The target is ribonuclease HII from Chlamydia trachomatis serovar L2b: MKSTVEQAMLFEEKSIFENQAIEQGYSQVAGVDEAGRGPLAGPVVAGACILPRGKVFLGIDDSKKLTPKQRRYLYELLLEDPEVDCGVGVISVERIDEINILEATKEAMVQAIASLRSTPDFLLVDGLFLPHKIPSLKIIKGDARSVSIAAASIIAKEYRDELMRKLHVEYPEYGFDKHKGYGTAAHLQALKHFGPCVYHRKSFSPVKESIQEGVCQ

The starting binder is a nanobody of 125 residues: AVQLQASGGGFVQPGGSLRLSCAASGFNIIFFDMGWFRQAPGKEREFVSAIEALVGTTYYADSVKGRFTISRDNSKNTVYLQMNSLRAEDTATYYCAAKLGFESDLRRPENYTYWGQGTQVTVSS

Computed backbone of the complex, before any changes:
Amino acid sequence: MKSTVEQAMLFEEKSIFENQAIEQGYSQVAGVDEAGRGPLAGPVVAGACILPRGKVFLGIDDSKKLTPKQRRYLYELLLEDPEVDCGVGVISVERIDEINILEATKEAMVQAIASLRSTPDFLLVDGLFLPHKIPSLKIIKGDARSVSIAAASIIAKEYRDELMRKLHVEYPEYGFDKHKGYGTAAHLQALKHFGPCVYHRKSFSPVKESIQEGVCQ
Amino acid sequence: AVQLQASGGGFVQPGGSLRLSCAASGFNIIFFDMGWFRQAPGKEREFVSAIEALVGTTYYADSVKGRFTISRDNSKNTVYLQMNSLRAEDTATYYCAAKLGFESDLRRPENYTYWGQGTQVTVSS
Repeated sequence: MKSTVEQAMLFEEKSIFENQAIEQGYSQVAGVDEAGRGPLAGPVVAGACILPRGKVFLGIDDSKKLTPKQRRYLYELLLEDPEVDCGVGVISVERIDEINILEATKEAMVQAIASLRSTPDFLLVDGLFLPHKIPSLKIIKGDARSVSIAAASIIAKEYRDELMRKLHVEYPEYGFDKHKGYGTAAHLQALKHFGPCVYHRKSFSPVKESIQEGVCQ
Repeated sequence: AVQLQASGGGFVQPGGSLRLSCAASGFNIIFFDMGWFRQAPGKEREFVSAIEALVGTTYYADSVKGRFTISRDNSKNTVYLQMNSLRAEDTATYYCAAKLGFESDLRRPENYTYWGQGTQVTVSS
């Protein structure tokens, strides 16, 4: 579909925020994004990524626009490149229920940044203000506009998808390997039939109502 | 370049202890399954222990359960193998290894992509 030249041009177009940070004197710019704010089950995960200056990663795009195969390929490419620094943060269902999804997402992002091998000096954060000692820029739809945030989105999405496949092995009746905990028709039917499991977010509406109704006889 | 540097081997009496270290560079160990394997002369490389990438679930060969403990320190990008109650049959070259991918069996050496050079452990009087 897109040629190598078109992909390289797209990568450069989505490097504007990184280039501006470099021009302002920063040297270690991290993109930060989350996966799993909306699902009824499983943890929220954040990814963080520092890309090397002057290197183009063909095909990097918003993780939601990539096929599962493309996303897995880029995930492995990023993690196995010694010039790329990736981090991840994972916040449990119990913590989400305790402090809410917005605050849990911020905690996941802080954790992801802390897990980087290098300490970043500037943060590009998708879609929210992250209180942090490191200076940051909130970027609306950042995963579509910043290559560093796009890379972080790939890390977060693939890492969370693996976690949900493990939950599926433990609780195969809900279909976590396919819907990844999102409120699909199949998931809601399973929730109605079996009730929630320990990985369901009990503070979320469909799950909360399921608890009140109980499991059918 | 991706590198795994194993160290901490040596000579020890039966019943003694050693702590092996595996320092990784070029990748973040939090994303990888990390394993320890060993090979005595004339024998096949065998599984000793592994720590899983995600939540850090640990696995042990039956021959070392209760005596060996695998752990990791993410801030140092390093995996450790604490070996207690060492026996003569523990004598081998110990290798650390890493793999990416949650679908492959972490007990099988052929599933690992990156390997350290190894460190010698010798248990004798």

Residues are numbered sequentially along each chain, not by an antibody scheme. All structures and binding outcomes here are computed, not measured.

The site combines a target strand, Cys86 to Val88, with helices that present the hydrophobic Leu79, Ile155, Tyr159 and Leu163 among charged neighbours. From the binder's CDR1 loop, Phe31 lies against both strand and helices, Ile30 touches target Val88, and Asn28 hydrogen-bonds to the target backbone. CDR2 contributes Glu52 and Leu54, and CDR3 contributes Leu100 and Phe102. Each trial mutates the best design so far, called the parent.

## Trial 1: E52D and F102G

The binder with E52D and F102G is predicted to bind more avidly than the parent. Binder Asp52, though shorter than glutamate, keeps the salt bridge to target Lys166. Removing the ring at position 102 gives up packing against target Glu162, but binder Leu54 now reaches that residue, and the backbone of binder Gly101 bonds to target Arg72. Glycine may let the loop settle differently, although neither mutation is tested alone. Both are carried forward.

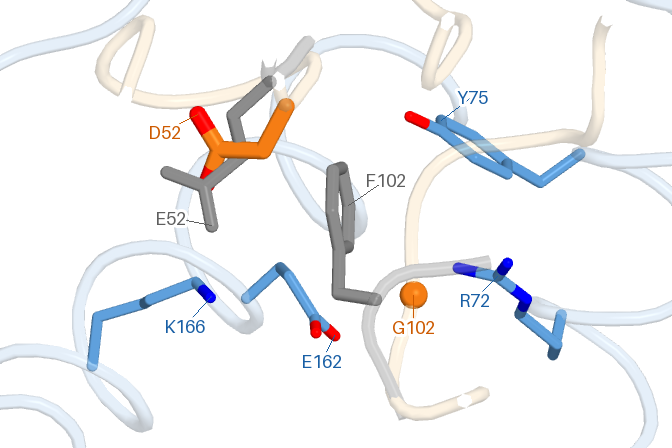
F102G and E52D near target Arg72, Glu162 and Lys166, with old side chains gray, new ones orange and target residues blue. Throughout, dashed lines are the polar contacts of just the one model drawn; the discussion ignores those that don't recur across predictions.

## Trial 2: N28Y

For N28Y, the computed call is far worse binding. Binder Asn28 hydrogen-bonds to the backbone of target Cys86 and Ser115. Tyrosine instead bonds to target Asp85 and rests against it and Arg117. A compact amide apparently fits those backbone groups in a way that a long phenol cannot. The parent stands.

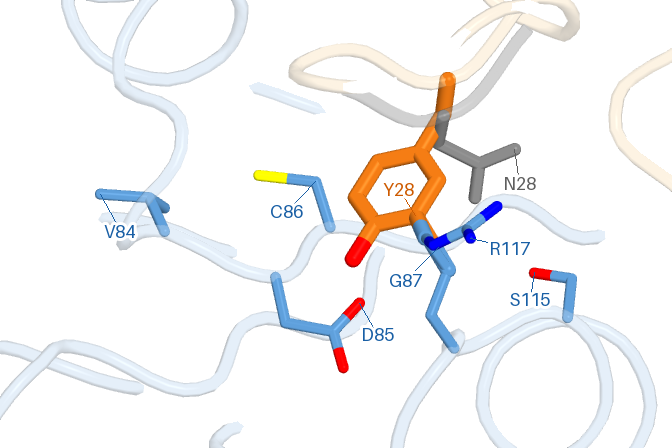
N28Y beside target Asp85, Cys86, Ser115 and Arg117.

## Trial 3: V55E, L100I and P109R

With V55E, L100I and P109R, the predicted hold on the target loosens greatly. In the parent, Val55 grazes target Leu163, Leu100 lies against target Tyr75, Glu76 and Leu79, and Pro109 has no lasting contact. The mutant cannot be placed reliably, so its contacts offer no explanation. A carboxylate beside a leucine is one possible cost. The set is dropped.

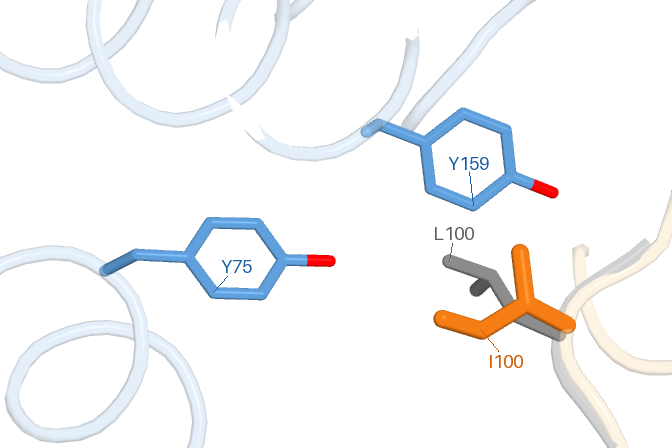
L100I near target Tyr75 and Tyr159, with the old binder laid onto the new pose.

## Trial 4: T57I, L100I and E103D

Modelling T57I, L100I and E103D suggests better binding. Binder Ile100 keeps target Glu76 and Leu79 as neighbours and exchanges Tyr75 for Glu80, while position 57 stays off the interface. Binder Asp103 loses the glutamate's salt bridge to target Arg165 and sits near the like charge of Glu162, but the binder's Gly102 backbone gains a bond to target Lys166. These mixed changes do not single out a cause. All three mutations are kept, and L100I alone now seems an unlikely explanation for trial 3.

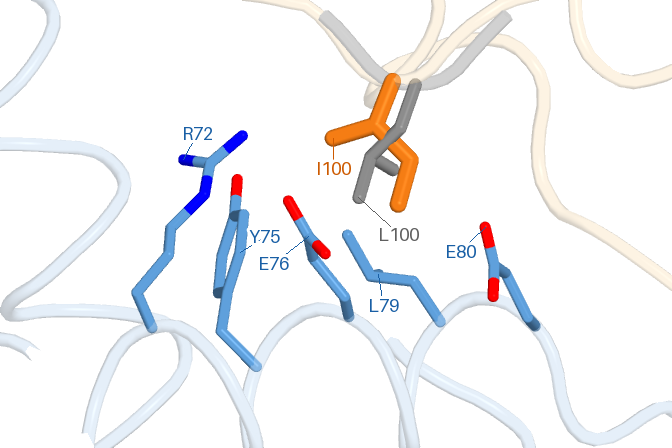
L100I beside target Tyr75, Glu76, Leu79 and Glu80.

## Trial 5: G26F

With G26F, the binder is expected to grip the target about the same. Where glycine only brushes the surface, binder Phe26 rests on target Glu80 and Pro82, and its backbone bonds to target Arg117. Elsewhere, the binder's Gly102 loses its bond to target Lys166. Extra contact at this edge seems to be worth little, and the mutation is not kept.

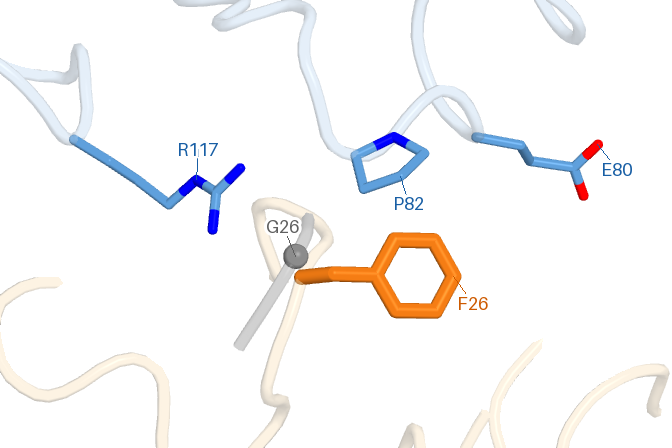
G26F near target Glu80, Pro82 and Arg117.

## Trial 6: F27D and G101W

The binder with F27D and G101W is predicted to bind far less avidly than the parent. Binder Trp101 retains the backbone bond to target Arg72 and spreads over Arg72, Tyr75, Glu158, Tyr159 and Glu162. Position 27 hardly meets the target in either form, yet neighbouring Asn28 loses its bond to target Cys86. Binder Phe27 may support the shape of CDR1, or the tryptophan may displace the binder. Both mutations are discarded.

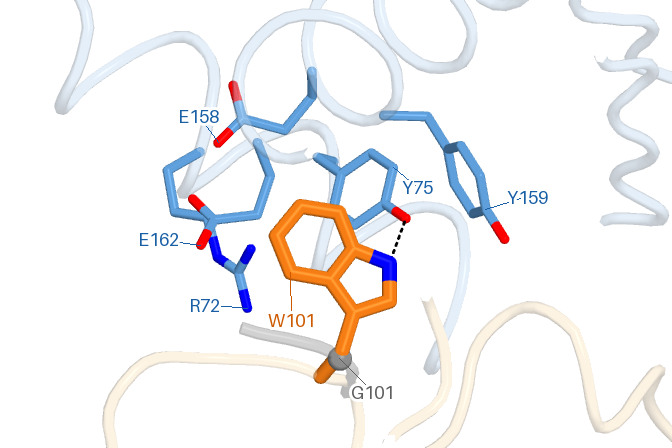
G101W among target Arg72, Tyr75, Glu158, Tyr159 and Glu162.

## Trial 7: G26D and F27R

For G26D and F27R, the prediction is no real difference. Binder Asp26 remains at the fringe, while Arg27 goes beyond the phenylalanine's glancing contact to bond to the backbone of target Leu79 and Glu80. The cost of stripping water from arginine may offset those bonds. The parent stays, although position 27 evidently need not be aromatic.

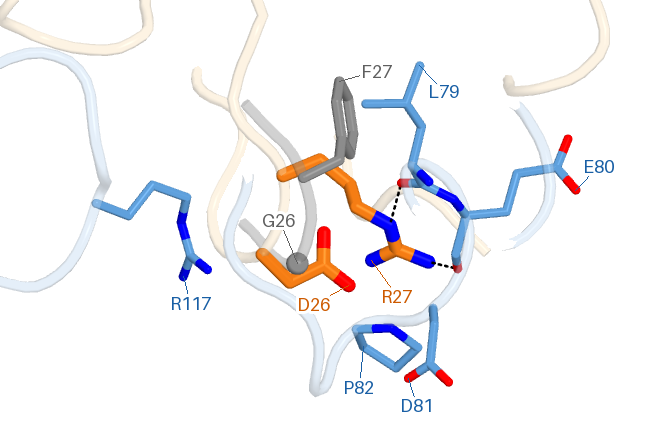
F27R and G26D near target Leu79, Glu80, Pro82 and Arg117.

## Trial 8: I30Y and G102K

With I30Y and G102K, the modelled hold loosens. Binder Tyr30 keeps target Val88 and adds Tyr159, but Lys102 forms no salt bridge and lacks the glycine's bond to target Lys166. Binder Ile100 also leaves target Leu79, and Gly101 loses its bond to target Arg72. CDR3 appears less well seated, though either mutation could be responsible. Neither is kept.

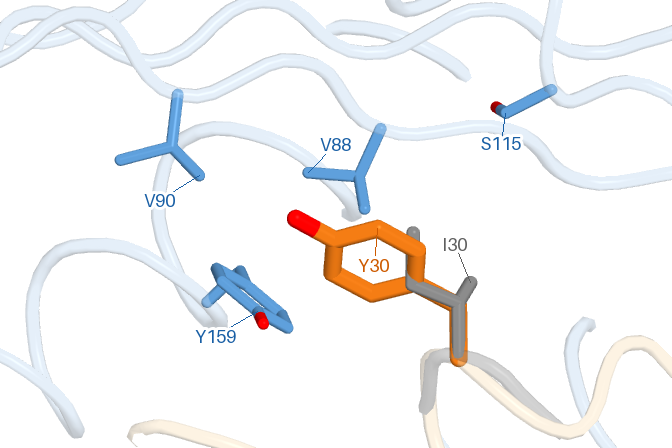
I30Y beside target Val88, Val90, Ser115 and Tyr159.

## Trial 9: N111S

Modelling N111S suggests essentially unchanged binding. Neither asparagine nor serine at this position steadily touches the target. The backbone bonds from binder Gly101 and Gly102 disappear while contacts with target Leu79 and Glu80 appear elsewhere, which implies that those bonds are replaceable. The parent is retained.

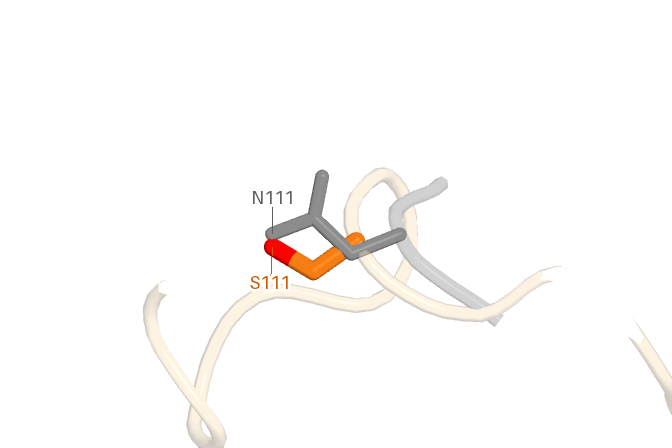
N111S, with no target residue close enough to be drawn.

## Trial 10: G26F, F31I and T113Y

With G26F, F31I and T113Y, the binder is predicted to grip far worse. Binder Ile31 still meets target Leu79, Cys86, Val88 and Tyr159, but misses Gly87 and Ile155, which the ring reaches. Binder Tyr113 gains packing against target Glu80, and Phe26 only skims the surface. Since G26F alone is neutral, an underfilled pocket at position 31 is the likeliest cause, although T113Y is not excluded. All three are dropped.

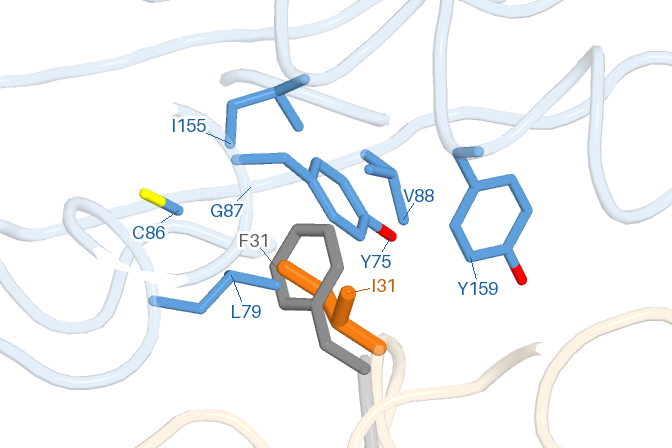
F31I among target Leu79, Cys86, Gly87, Val88, Ile155 and Tyr159.

## Trial 11: F31Y

The binder with F31Y is expected to bind far less avidly than the parent. Only a hydroxyl is added, yet no dependable bound arrangement emerges. Binder Phe31 occupies a largely nonpolar pocket that includes target Leu79, Val88 and Ile155, where a hydroxyl would plausibly lack both room and a bonding partner. Phenylalanine stays.

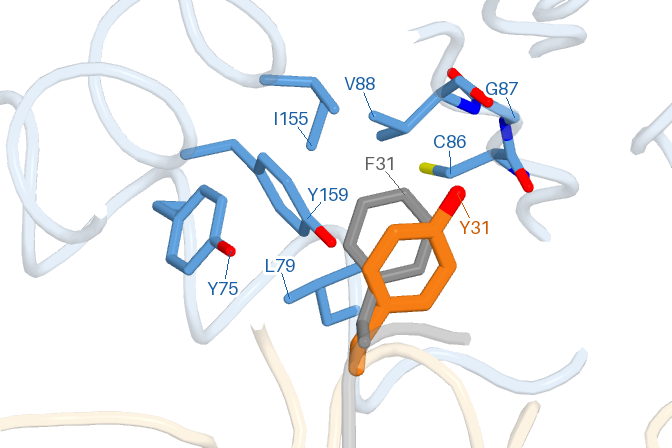
F31Y with target Leu79, Cys86, Val88, Ile155 and Tyr159.

## Trial 12: I100F, G101E and D103K

For I100F, G101E and D103K, the computed call is worse binding. Binder Glu101 adds a salt bridge to target Arg72 and a hydrogen bond to Tyr75, but also approaches the negative Glu162. Binder Phe100 loses target Glu76, and Lys103 finds no steady partner. On a surface of mixed charge, a new attraction can bring repulsion with it, which may contribute here. The parent stands.

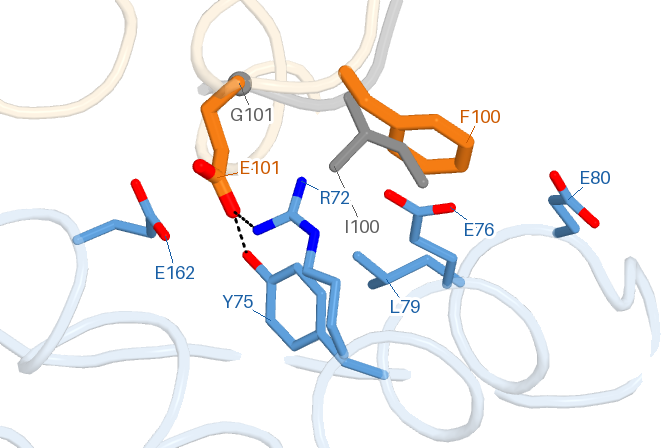
I100F and G101E near target Arg72, Tyr75, Leu79, Glu80 and Glu162.

## Trial 13: I30L and G102F

With I30L and G102F, the predicted hold is about unchanged. Binder Leu30 touches target Val88 just as isoleucine does. The restored Phe102 lies against target Arg72, Tyr75 and Glu162, while the backbone bonds from binder positions 101 and 102 are lost. Packing seems to compensate for hydrogen bonding, so glycine is not essential at 102 in this setting. Neither mutation is adopted.

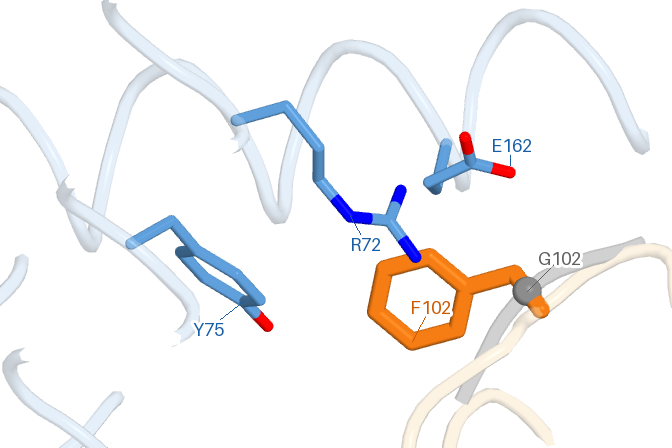
G102F beside target Arg72, Tyr75 and Glu162.

## Trial 14: N28T and I30F

Modelling N28T and I30F suggests much poorer binding. Binder Thr28 keeps the bond to the target's Cys86 backbone but loses that to Ser115. Binder Phe30 leaves target Val88 and lies against Ser115 instead. Threonine may be too short to bridge the site, and the ring too bulky for the isoleucine's place, but the effects cannot be separated. Both are discarded.

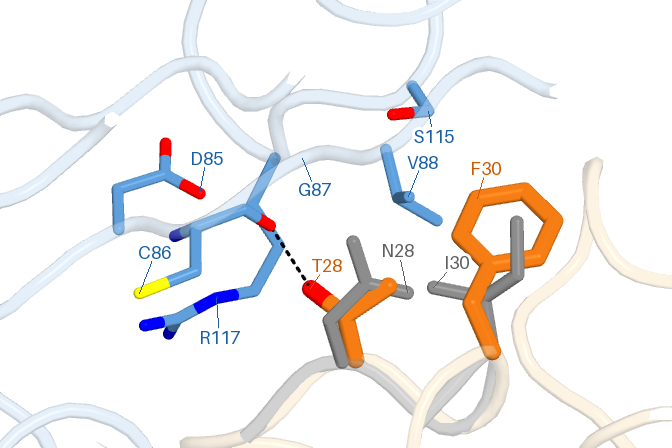
N28T and I30F near target Cys86, Val88 and Ser115.

## Trial 15: L54V

With L54V, the binder is predicted to grip slightly better. The smaller valine keeps target Tyr159, Glu162 and Leu163 and releases Lys166. Binder Asp103 moves from beside target Glu162 into a salt bridge with Arg165, and the binder's Gly102 backbone switches from target Lys166 to Glu162. Improved charge pairing may explain the small gain, tempered by binder Asp33 now lying near target Glu162. L54V is carried forward.

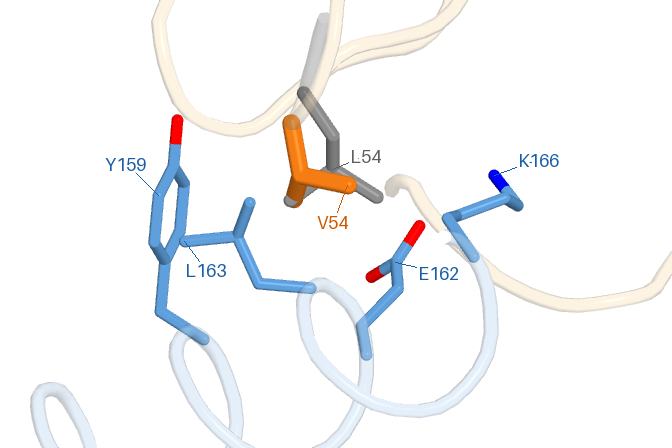
L54V beside target Tyr159, Glu162, Leu163 and Lys166.

## Trial 16: I100L and D103S

The binder with I100L and D103S is expected to bind less avidly than the parent. Binder Leu100 keeps target Tyr75, Glu76 and Leu79 but loses Glu80. The neutral Ser103 cannot sustain the salt bridge to target Arg165, and binder Gly102 loses its bond to target Glu162. Any of these losses could matter, and the parent is retained.

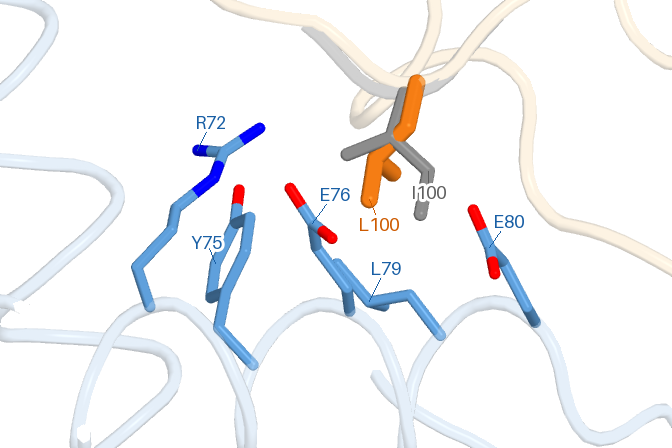
I100L near target Tyr75, Glu76, Leu79 and Glu80.

## Trial 17: G26W, I30Y and V55K

For G26W, I30Y and V55K, the prediction is far worse binding. The mutant has no trustworthy placement, leaving only the parent's contacts as a guide. There Gly26 is peripheral, Ile30 meets target Val88, and Val55 rests on target Leu163 and Lys166. Lysine at 55 could repel target Lys166, and the large rings could crowd CDR1. None is kept.

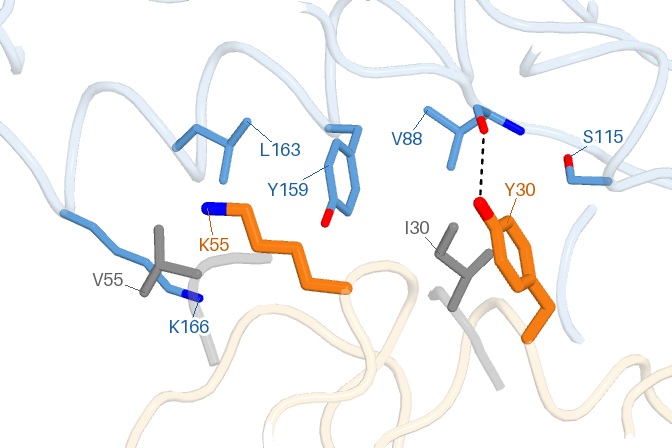
I30Y and V55K with target Val88, Tyr159, Leu163 and Lys166.

## What the predictions favor

The best design is that of trial 15, which carries E52D, L54V, T57I, L100I, F102G and E103D: AVQLQASGGGFVQPGGSLRLSCAASGFNIIFFDMGWFRQAPGKEREFVSAIDAVVGITYYADSVKGRFTISRDNSKNTVYLQMNSLRAEDTATYYCAAKIGGDSDLRRPENYTYWGQGTQVTVSS

It is predicted to bind far better than the starting nanobody, and its interface is modelled with confidence.

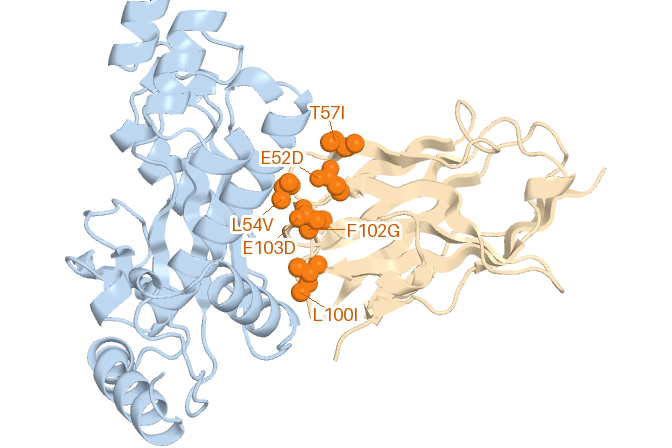
The whole final complex, with the target pale blue, the binder pale orange and side chains that differ from the start as orange spheres.

The predictions favor keeping the core of CDR1 intact. Binder position 31 suits phenylalanine, which fills the pocket between strand and helices. Position 28 suits asparagine, which bridges the backbone of target Cys86 and Ser115. Position 30 accepts isoleucine or leucine against target Val88.

In CDR2, the favored design places small hydrophobic side chains at 54 and 55 against target Leu163, and an acid at 52 opposite target Lys166. In CDR3, it has isoleucine at 100 along the helix bearing target Leu79, glycines at 101 and 102 that bond through their backbones, and aspartate at 103 facing target Arg165. Most of these preferences rest on combined mutations and are correspondingly less certain.

The clearest changes to avoid are tyrosines at binder positions 28 and 31. Aromatic residues at 30, either charge at 55, and tryptophan or glutamate at 101 also appear only in designs predicted to bind worse. Added contacts from positions 26 and 27 bring no predicted gain, so fit at the centre of this site appears to matter more than reach along its edge.